# Shaping a minibinder against a LIM zinc-binding domain

The target is a LIM zinc-binding domain-containing protein from Bilateria.

Target sequence: MSSLTDLSPGSTVFRADSPASPTRASLSDMLSRNKFLEAAIPKCAGCGEPILDRFILKVLERSWHSKCLKCSDCKLQLSDKCFSKGDMVYCKDDFFR

Starting minibinder: QPEPYIDHEEQPISSEIIRQILQEIEGEFAEVKEMIAKGKNLKKAKAELEYLISTLEELLDKFPSPRTEKLLEEVKEALKKVEALLN

All structures and binding effects described here are computed predictions, not measurements.

## The binder's strands and helices

The first mutant puts lysine in place of Ile6 and aspartate in place of Glu10. In the starting binder, our initial template, Ile6 nestles among target residues including Leu57, Leu69 and Leu78, while Glu10 rests on the target's Phe55. Basically, the pair pushes predicted binding nowhere. Asp10 keeps its partner, but Lys6 finds none, and the contacts don't explain why that loss costs so little. The template changes only when a mutant beats it, so it stays.

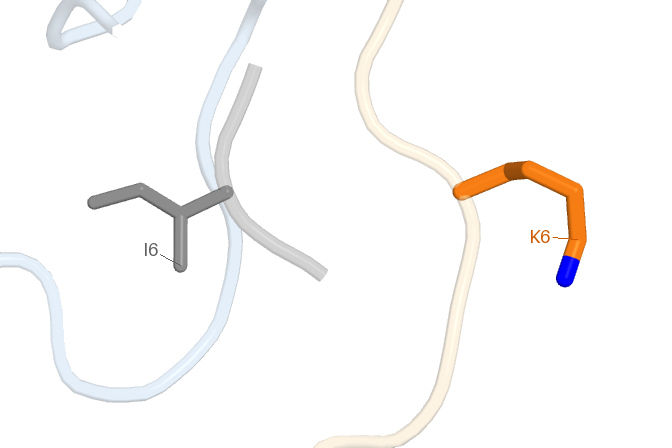
Lysine (orange) in place of Ile6 (gray), with no target residue (blue in other close-ups) near enough to draw. These views use one predicted model apiece and draw its polar contacts as dashes; a bond that most other predictions lack is treated as absent in the text.

Next come tyrosine in place of Asp7, whose backbone pairs with target Lys58, and proline in place of Glu24, a first-helix residue touching target Leu4. This variant is predicted to be a weaker binder than the template. No reliable bound arrangement emerges. Proline may disrupt the helix, though neither replacement is tested alone.

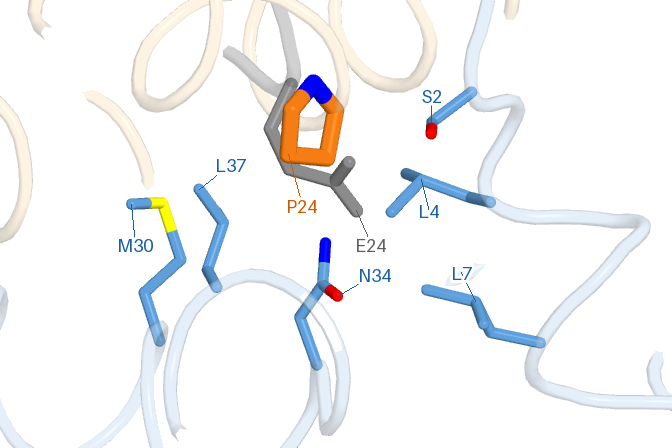
Proline in place of Glu24, overlaid on the template's pose near target Leu4, Met30 and Asn34.

Another mutant has valine in place of Pro2, asparagine in place of Gln11 and tyrosine in place of Leu59. On the target, the old residues respectively touch Phe95, pair with the Arg54 backbone and graze Leu27. Modelled binding after these replacements is weaker. The binder cannot be placed with confidence, so no contacts reveal the cause.

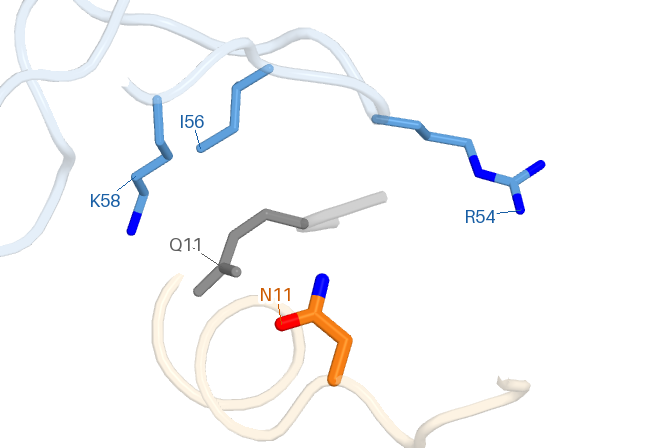
Asparagine in place of Gln11, overlaid on the template's pose beside target Arg54, Ile56 and Lys58.

Alanine in place of Pro12, which brushes target Arg54, accompanies glutamine in place of Glu58, which reaches from the second helix to hydrogen-bond with the target backbone at Ser26 and Leu27. Predicted affinity, with the template as reference, is maintained. Gln58 still bonds to both residues, suggesting that reach matters more here than charge.

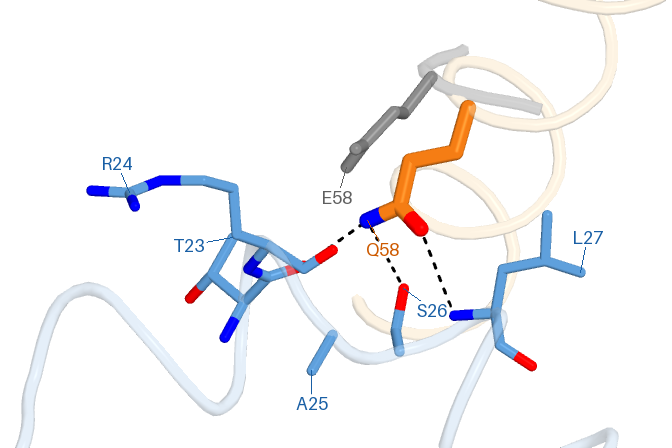
Glutamine in place of Glu58, with target Thr23, Ser26 and Leu27.

Now methionine goes in place of Glu10, against target Phe55, and glutamate in place of Leu59, at the edge of target Leu27. Basically, computed binding goes nowhere. The binder shifts and Met10 adds target Leu57, but binder Ile6 trades its leucine neighbors for target Leu60 and a backbone bond to Cys82. Gains and losses may cancel.

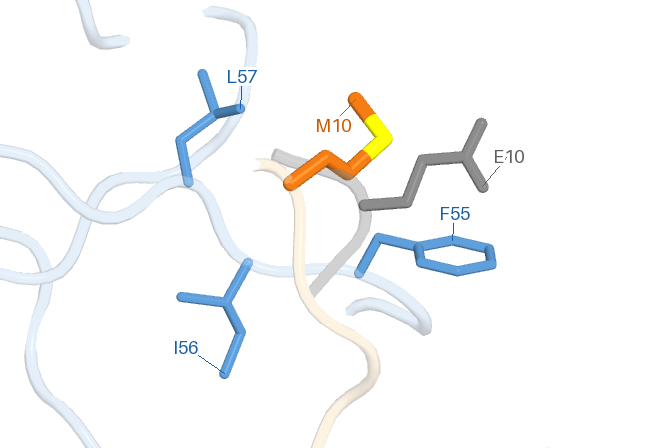
Methionine in place of Glu10, with target Phe55, Ile56 and Leu57.

## The helices and the loop beyond

This mutant carries threonine in place of Glu24, tyrosine in place of Met35 and tryptophan in place of Phe63. Glu24 touches target Leu4, Met35 has no lasting partner, and Phe63 skims target Leu52 and Arg54. The variant is predicted to bind no differently from the template. On the target, Thr24 meets Met30 and Asn34, Tyr35 finds Phe14, and Trp63 leans on Leu52. Binder Glu58 loses a hydrogen bond, perhaps offsetting these additions.

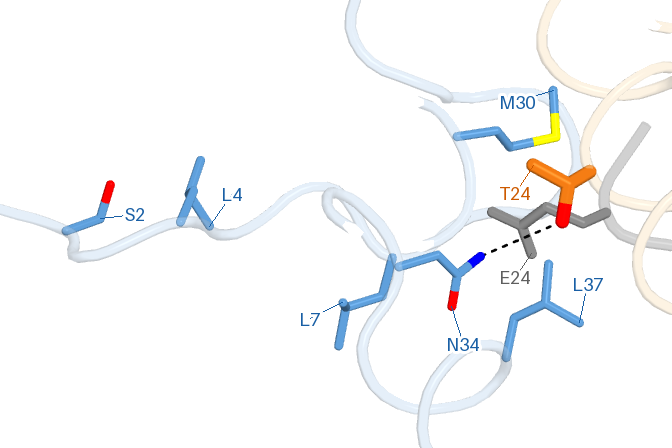
Threonine in place of Glu24, with target Leu4, Met30 and Asn34.

Tryptophan in place of Phe63 returns, joined by leucine in place of Glu10, on target Phe55, and serine in place of Lys62, on target Leu52. Expected binding afterward is the same. Leu10 keeps its partner, while Ser62 and Trp63 hydrogen-bond to target Asp53 and the Leu52 backbone, respectively. Position 10 seems permissive, since every side chain tried there reaches Phe55.

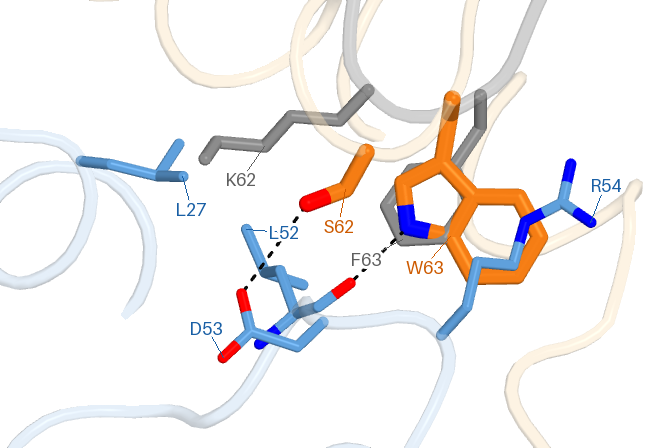
Serine in place of Lys62 and tryptophan in place of Phe63, with target Leu52, Asp53 and Arg54.

## Around the loop between the strands

Here isoleucine goes in place of His8 and glutamate in place of Gln11. His8 touches target Leu57 and bonds to the Ser79 backbone, while Gln11 pairs with target Arg54. Predicted affinity increases greatly over the template, and this mutant takes over that role.

The binder settles into a shifted position. Ile8 occupies much of the pocket that held Ile6, among target Leu57, Val59, Leu69 and Leu78, and pairs with the Asp80 backbone. Ile6 moves to target Leu60 and bonds to Cys82. Glu11 now pairs with target Ile56 and forms a salt bridge to Lys58. A greasy anchor and a matching charge plausibly favor this new strand alignment, though their contributions cannot be separated.

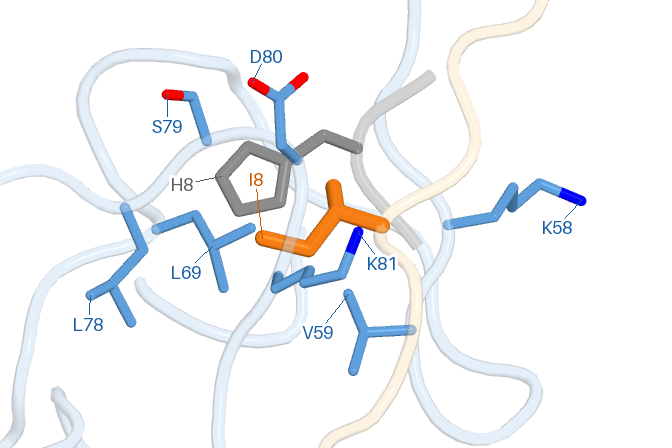
Isoleucine in place of His8, with target Val59, Leu69, Leu78 and Asp80.

## Facing the target's Leu27 and Met30

The next mutant has glutamate in place of Tyr5, which lies on target Lys81 and Phe83, and valine in place of Thr55, which touches target Leu27. Basically, these leave modelled binding where it was, and neither is kept. Glu5 retains both neighbors and Val55 adds target Met30, but binder Tyr51 loses hydrogen bonds to the target backbone, possibly an even trade.

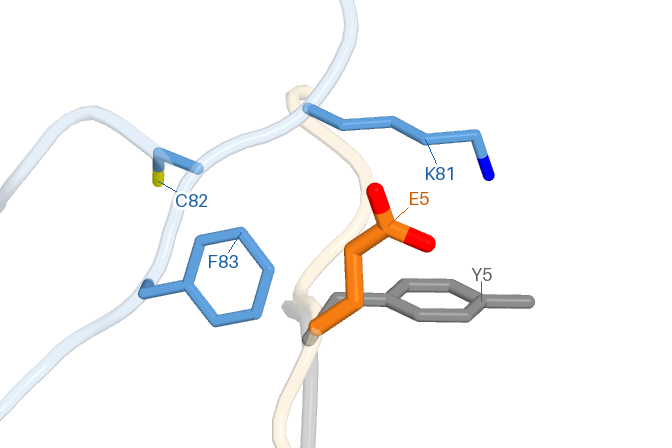
Glutamate in place of Tyr5, with target Lys81, Cys82 and Phe83.

Valine in place of Thr55 is now combined with methionine in place of Glu24 and isoleucine in place of the binder's Leu52. In this template Glu24 touches target Met30 and bonds to Asn34, while position 52 has no regular target contact. The variant is predicted to be a stronger binder, and all three replacements enter the template.

The binder shifts again. Met24 spreads across target Met30, Leu31, Asn34 and Leu37, Val55 covers target Ser26, Leu27 and Met30, and Ile52 only grazes Met30. Nonpolar side chains probably suit this largely oily surface. Val55 brought no net gain in the previous mutant, which hints at Met24 or the combination without isolating either.

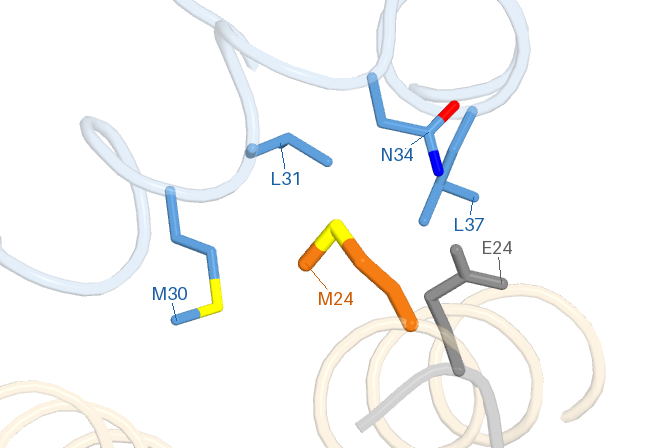
Methionine in place of Glu24, with target Met30, Leu31, Asn34 and Leu37.

## The strand ends and the second helix

Asparagine in place of Pro4 comes with glutamate in place of Tyr5 and aspartate in place of Ala47. Pro4 hardly reaches target Phe83, Tyr5 lies against it, and Ala47 has no stable partner. Computed binding after these replacements is the same, so the template stands. Asn4 hydrogen-bonds to target Ser84 and touches Phe95, Glu5 keeps the old contacts, and Asp47 stays unengaged. The extra bonds apparently add little.

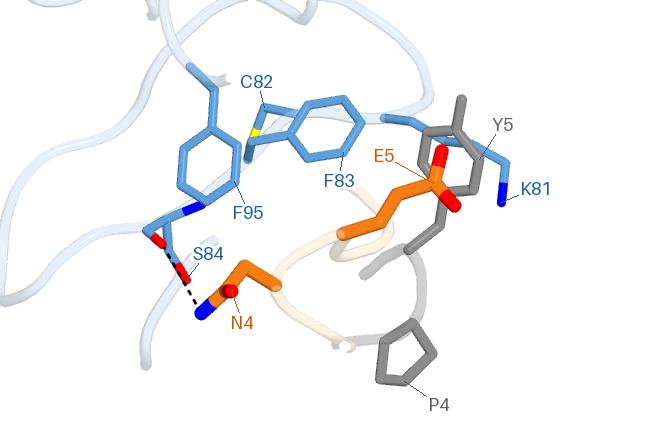
Asparagine in place of Pro4 and glutamate in place of Tyr5, with target Phe83, Ser84 and Phe95.

Glutamate in place of Tyr5 appears again, with methionine in place of Ile13 and aspartate in place of Glu58. Ile13 sits against target Leu52, Arg54 and Ile56, and Glu58 bonds to the backbone of target Ser26 and Leu27. Predicted affinity relative to the template decreases. Met13 keeps a backbone bond to Arg54 but packs only against Ile56, and Asp58 loses its hydrogen bonds. Either loss could be responsible.

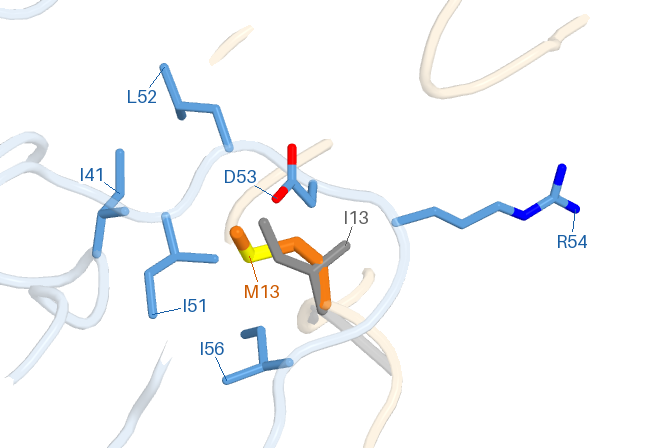
Methionine in place of Ile13, with target Leu52, Arg54 and Ile56.

A related mutant leaves Ile13 alone, carrying just glutamate in place of Tyr5 and aspartate in place of Glu58. Basically, the pair pushes expected binding downward. Asp58 bonds to the backbone of target Leu27 but not Ser26, and binder Lys62 loses its salt bridge to target Asp53. Since Glu5 was tolerated earlier, aspartate is the likelier cause. One carbon shorter than glutamate or glutamine, it probably struggles to reach the start of the target's helix.

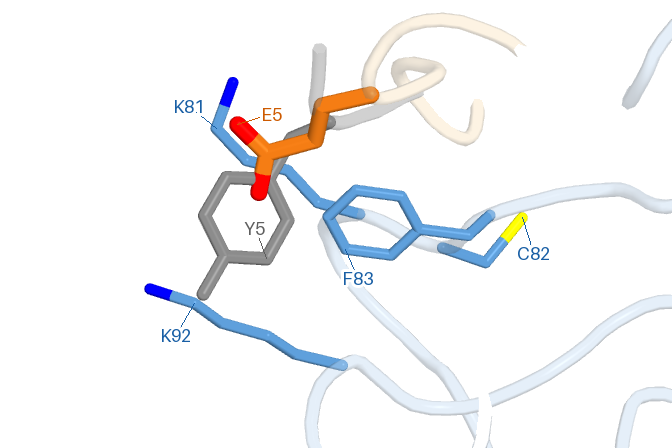
Glutamate in place of Tyr5, with target Lys81, Phe83 and Lys92.

Next, asparagine in place of Pro4 is paired with phenylalanine in place of Leu59. The old residues only brush target Phe83 and Leu27, respectively. This variant is a stronger predicted binder and becomes the template. Asn4 again engages target Ser84 and Phe95, while Phe59 makes fuller contact with Leu27. Because Asn4 made those same contacts earlier without a net gain, the larger ring closing a gap is the more plausible explanation.

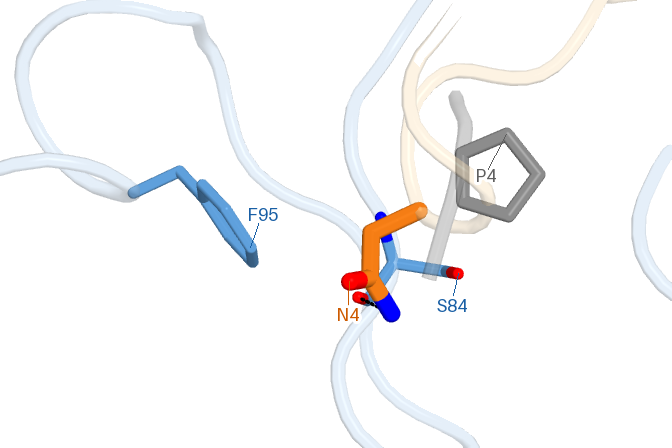
Asparagine in place of Pro4, with target Ser84 and Phe95.

## Along the paired backbones

Isoleucine now goes in place of Glu9, which pairs with the backbone of target Lys58, and asparagine in place of Glu28, which touches target Met30 and forms a salt bridge with Arg33. Modelled binding afterward is unchanged. Ile9 preserves the backbone bond, which needs no particular side chain, and Asn28 stays on Met30. The salt bridge appears dispensable.

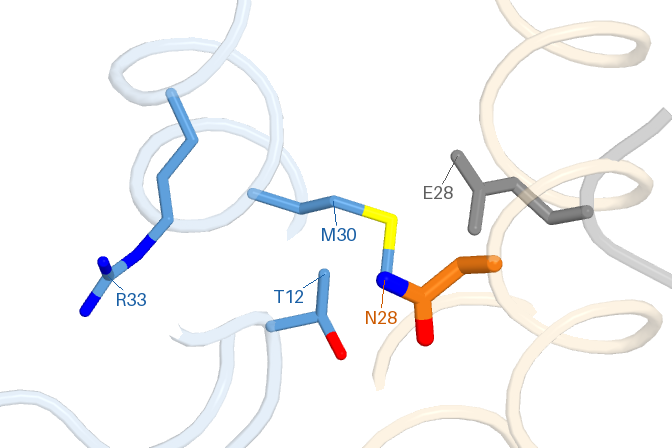
Asparagine in place of Glu28, with target Met30 and Arg33.

Another mutant puts prolines in place of Ile6 and Asp7, and arginine in place of Glu57. Ile6 touches target Val59 and Leu60 and pairs with Cys82, Asp7 forms a salt bridge with target Lys81, and Glu57 has no consistent partner. Computed affinity falls below the template's. Arg57 remains free, the Cys82 bond and the salt bridge vanish, and binder Ile8 loses its bond to target Asp80. Proline lacks a backbone amide hydrogen, so it likely spoils strand pairing.

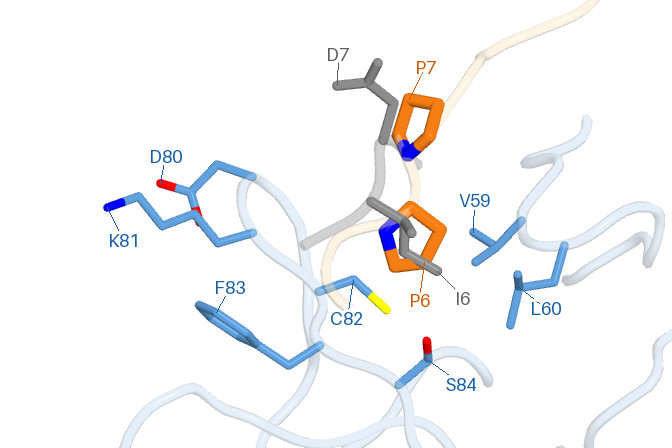
Prolines in place of Ile6 and Asp7, with target Asp80, Lys81 and Cys82.

The prolines in place of Ile6 and Asp7 are then tried with Glu57 intact. Basically, they push predicted binding downward on their own. Pro6 still touches target Val59 and Leu60, but the Cys82 bond and Lys81 salt bridge are again missing. Packing apparently cannot make up for them, although the share of each proline is unknown.

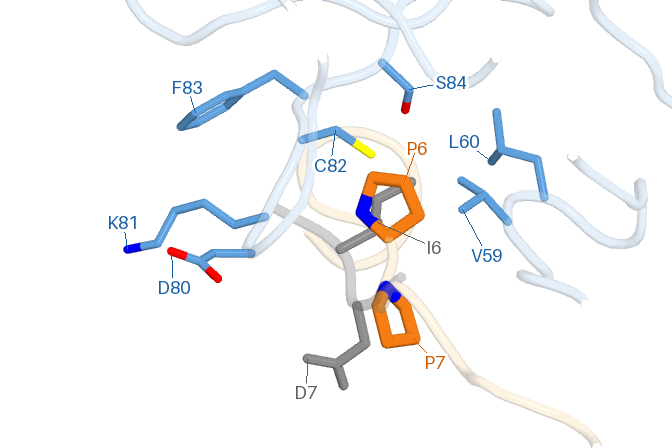
Prolines in place of Ile6 and Asp7, with target Val59, Leu60 and Cys82.

## The amino-terminal loop and the first helix

Proline in place of Asn4 restores the starting residue, alongside arginine in place of Lys43. Asn4 contacts target Ser84 and Phe95, while Lys43 makes no lasting contact. The variant is expected to bind no differently from the template, which stays. Pro4 gives up the Ser84 bonds and rests on target Phe83, Phe95 and Phe96, and Arg43 finds no partner. This supports Phe59 as the source of the earlier gain.

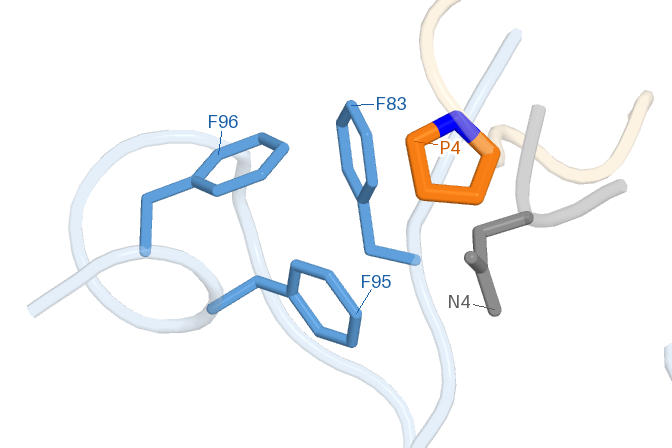
Proline in place of Asn4, with target Phe83, Phe95 and Phe96.

In the first helix, valine goes in place of Ile17 and phenylalanine in place of Ile21. Both isoleucines touch target Ile41, and Ile21 also meets target Leu37. Predicted binding after these replacements is weaker. Val17 adds Leu37 and Phe21 reaches target Leu27, Met30, Leu31 and Leu52, yet binder Val55 loses Leu27. The ring may crowd a well-fitted surface, but the contacts alone don't settle it.

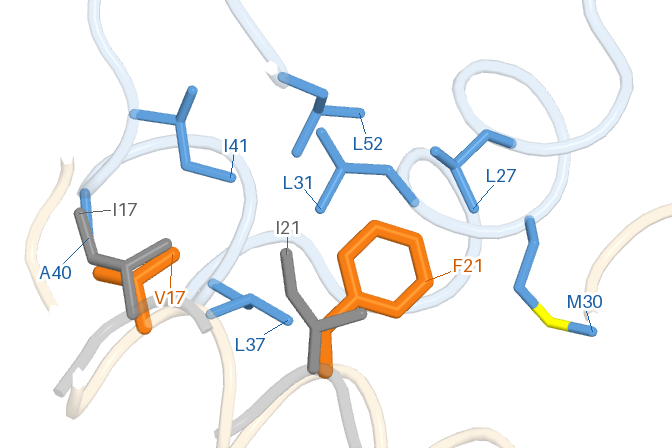
Valine in place of Ile17 and phenylalanine in place of Ile21, with target Leu27, Leu37 and Ile41.

## The whole interface

The best design is the template carrying Asn4, Ile8, Glu11, Met24, Ile52, Val55 and Phe59, and it is predicted to bind far better than the starting minibinder.

Its sequence: QPENYIDIEEEPISSEIIRQILQMIEGEFAEVKEMIAKGKNLKKAKAELEYIISVLEEFLDKFPSPRTEKLLEEVKEALKKVEALLN

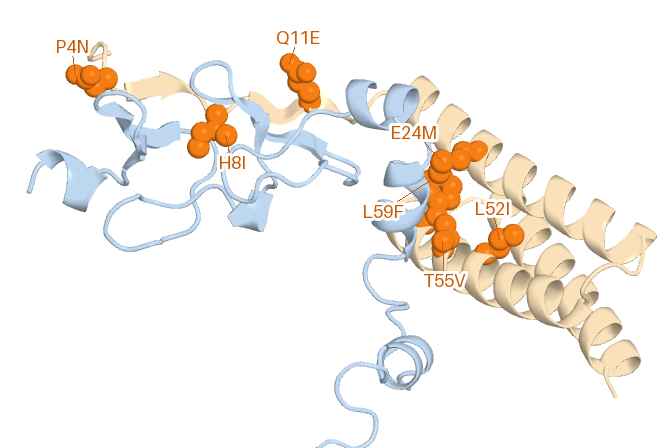
The final complex, with the target pale blue, the binder pale orange and side chains that differ from the start as orange spheres.

The predictions favor a binder that holds this target in two places. One is an extended segment whose backbone pairs with the target's at binder positions 6, 8, 9, 11 and 13. The largest gain comes with isoleucine at 8, in the target's Leu57, Val59, Leu69 and Leu78 pocket, together with glutamate at 11, beside target Lys58.

The other is a nonpolar helical face against target Leu27, Met30, Leu31, Leu37 and Ile41. The favored set is isoleucine at 17 and 21, methionine at 24, valine at 55 and phenylalanine at 59, with a hydrogen-bonding side chain as long as glutamate or glutamine at 58. Binder positions 4, 5, 9, 10 and 28 tolerate the alternatives tried.

The predictions argue against paired prolines at 6 and 7 and, less directly, against proline at 24, aspartate at 58, and valine at 17 combined with phenylalanine at 21. Extra contacts alone are a poor guide: what they favor is well-fitted nonpolar packing that leaves the backbone pairing intact.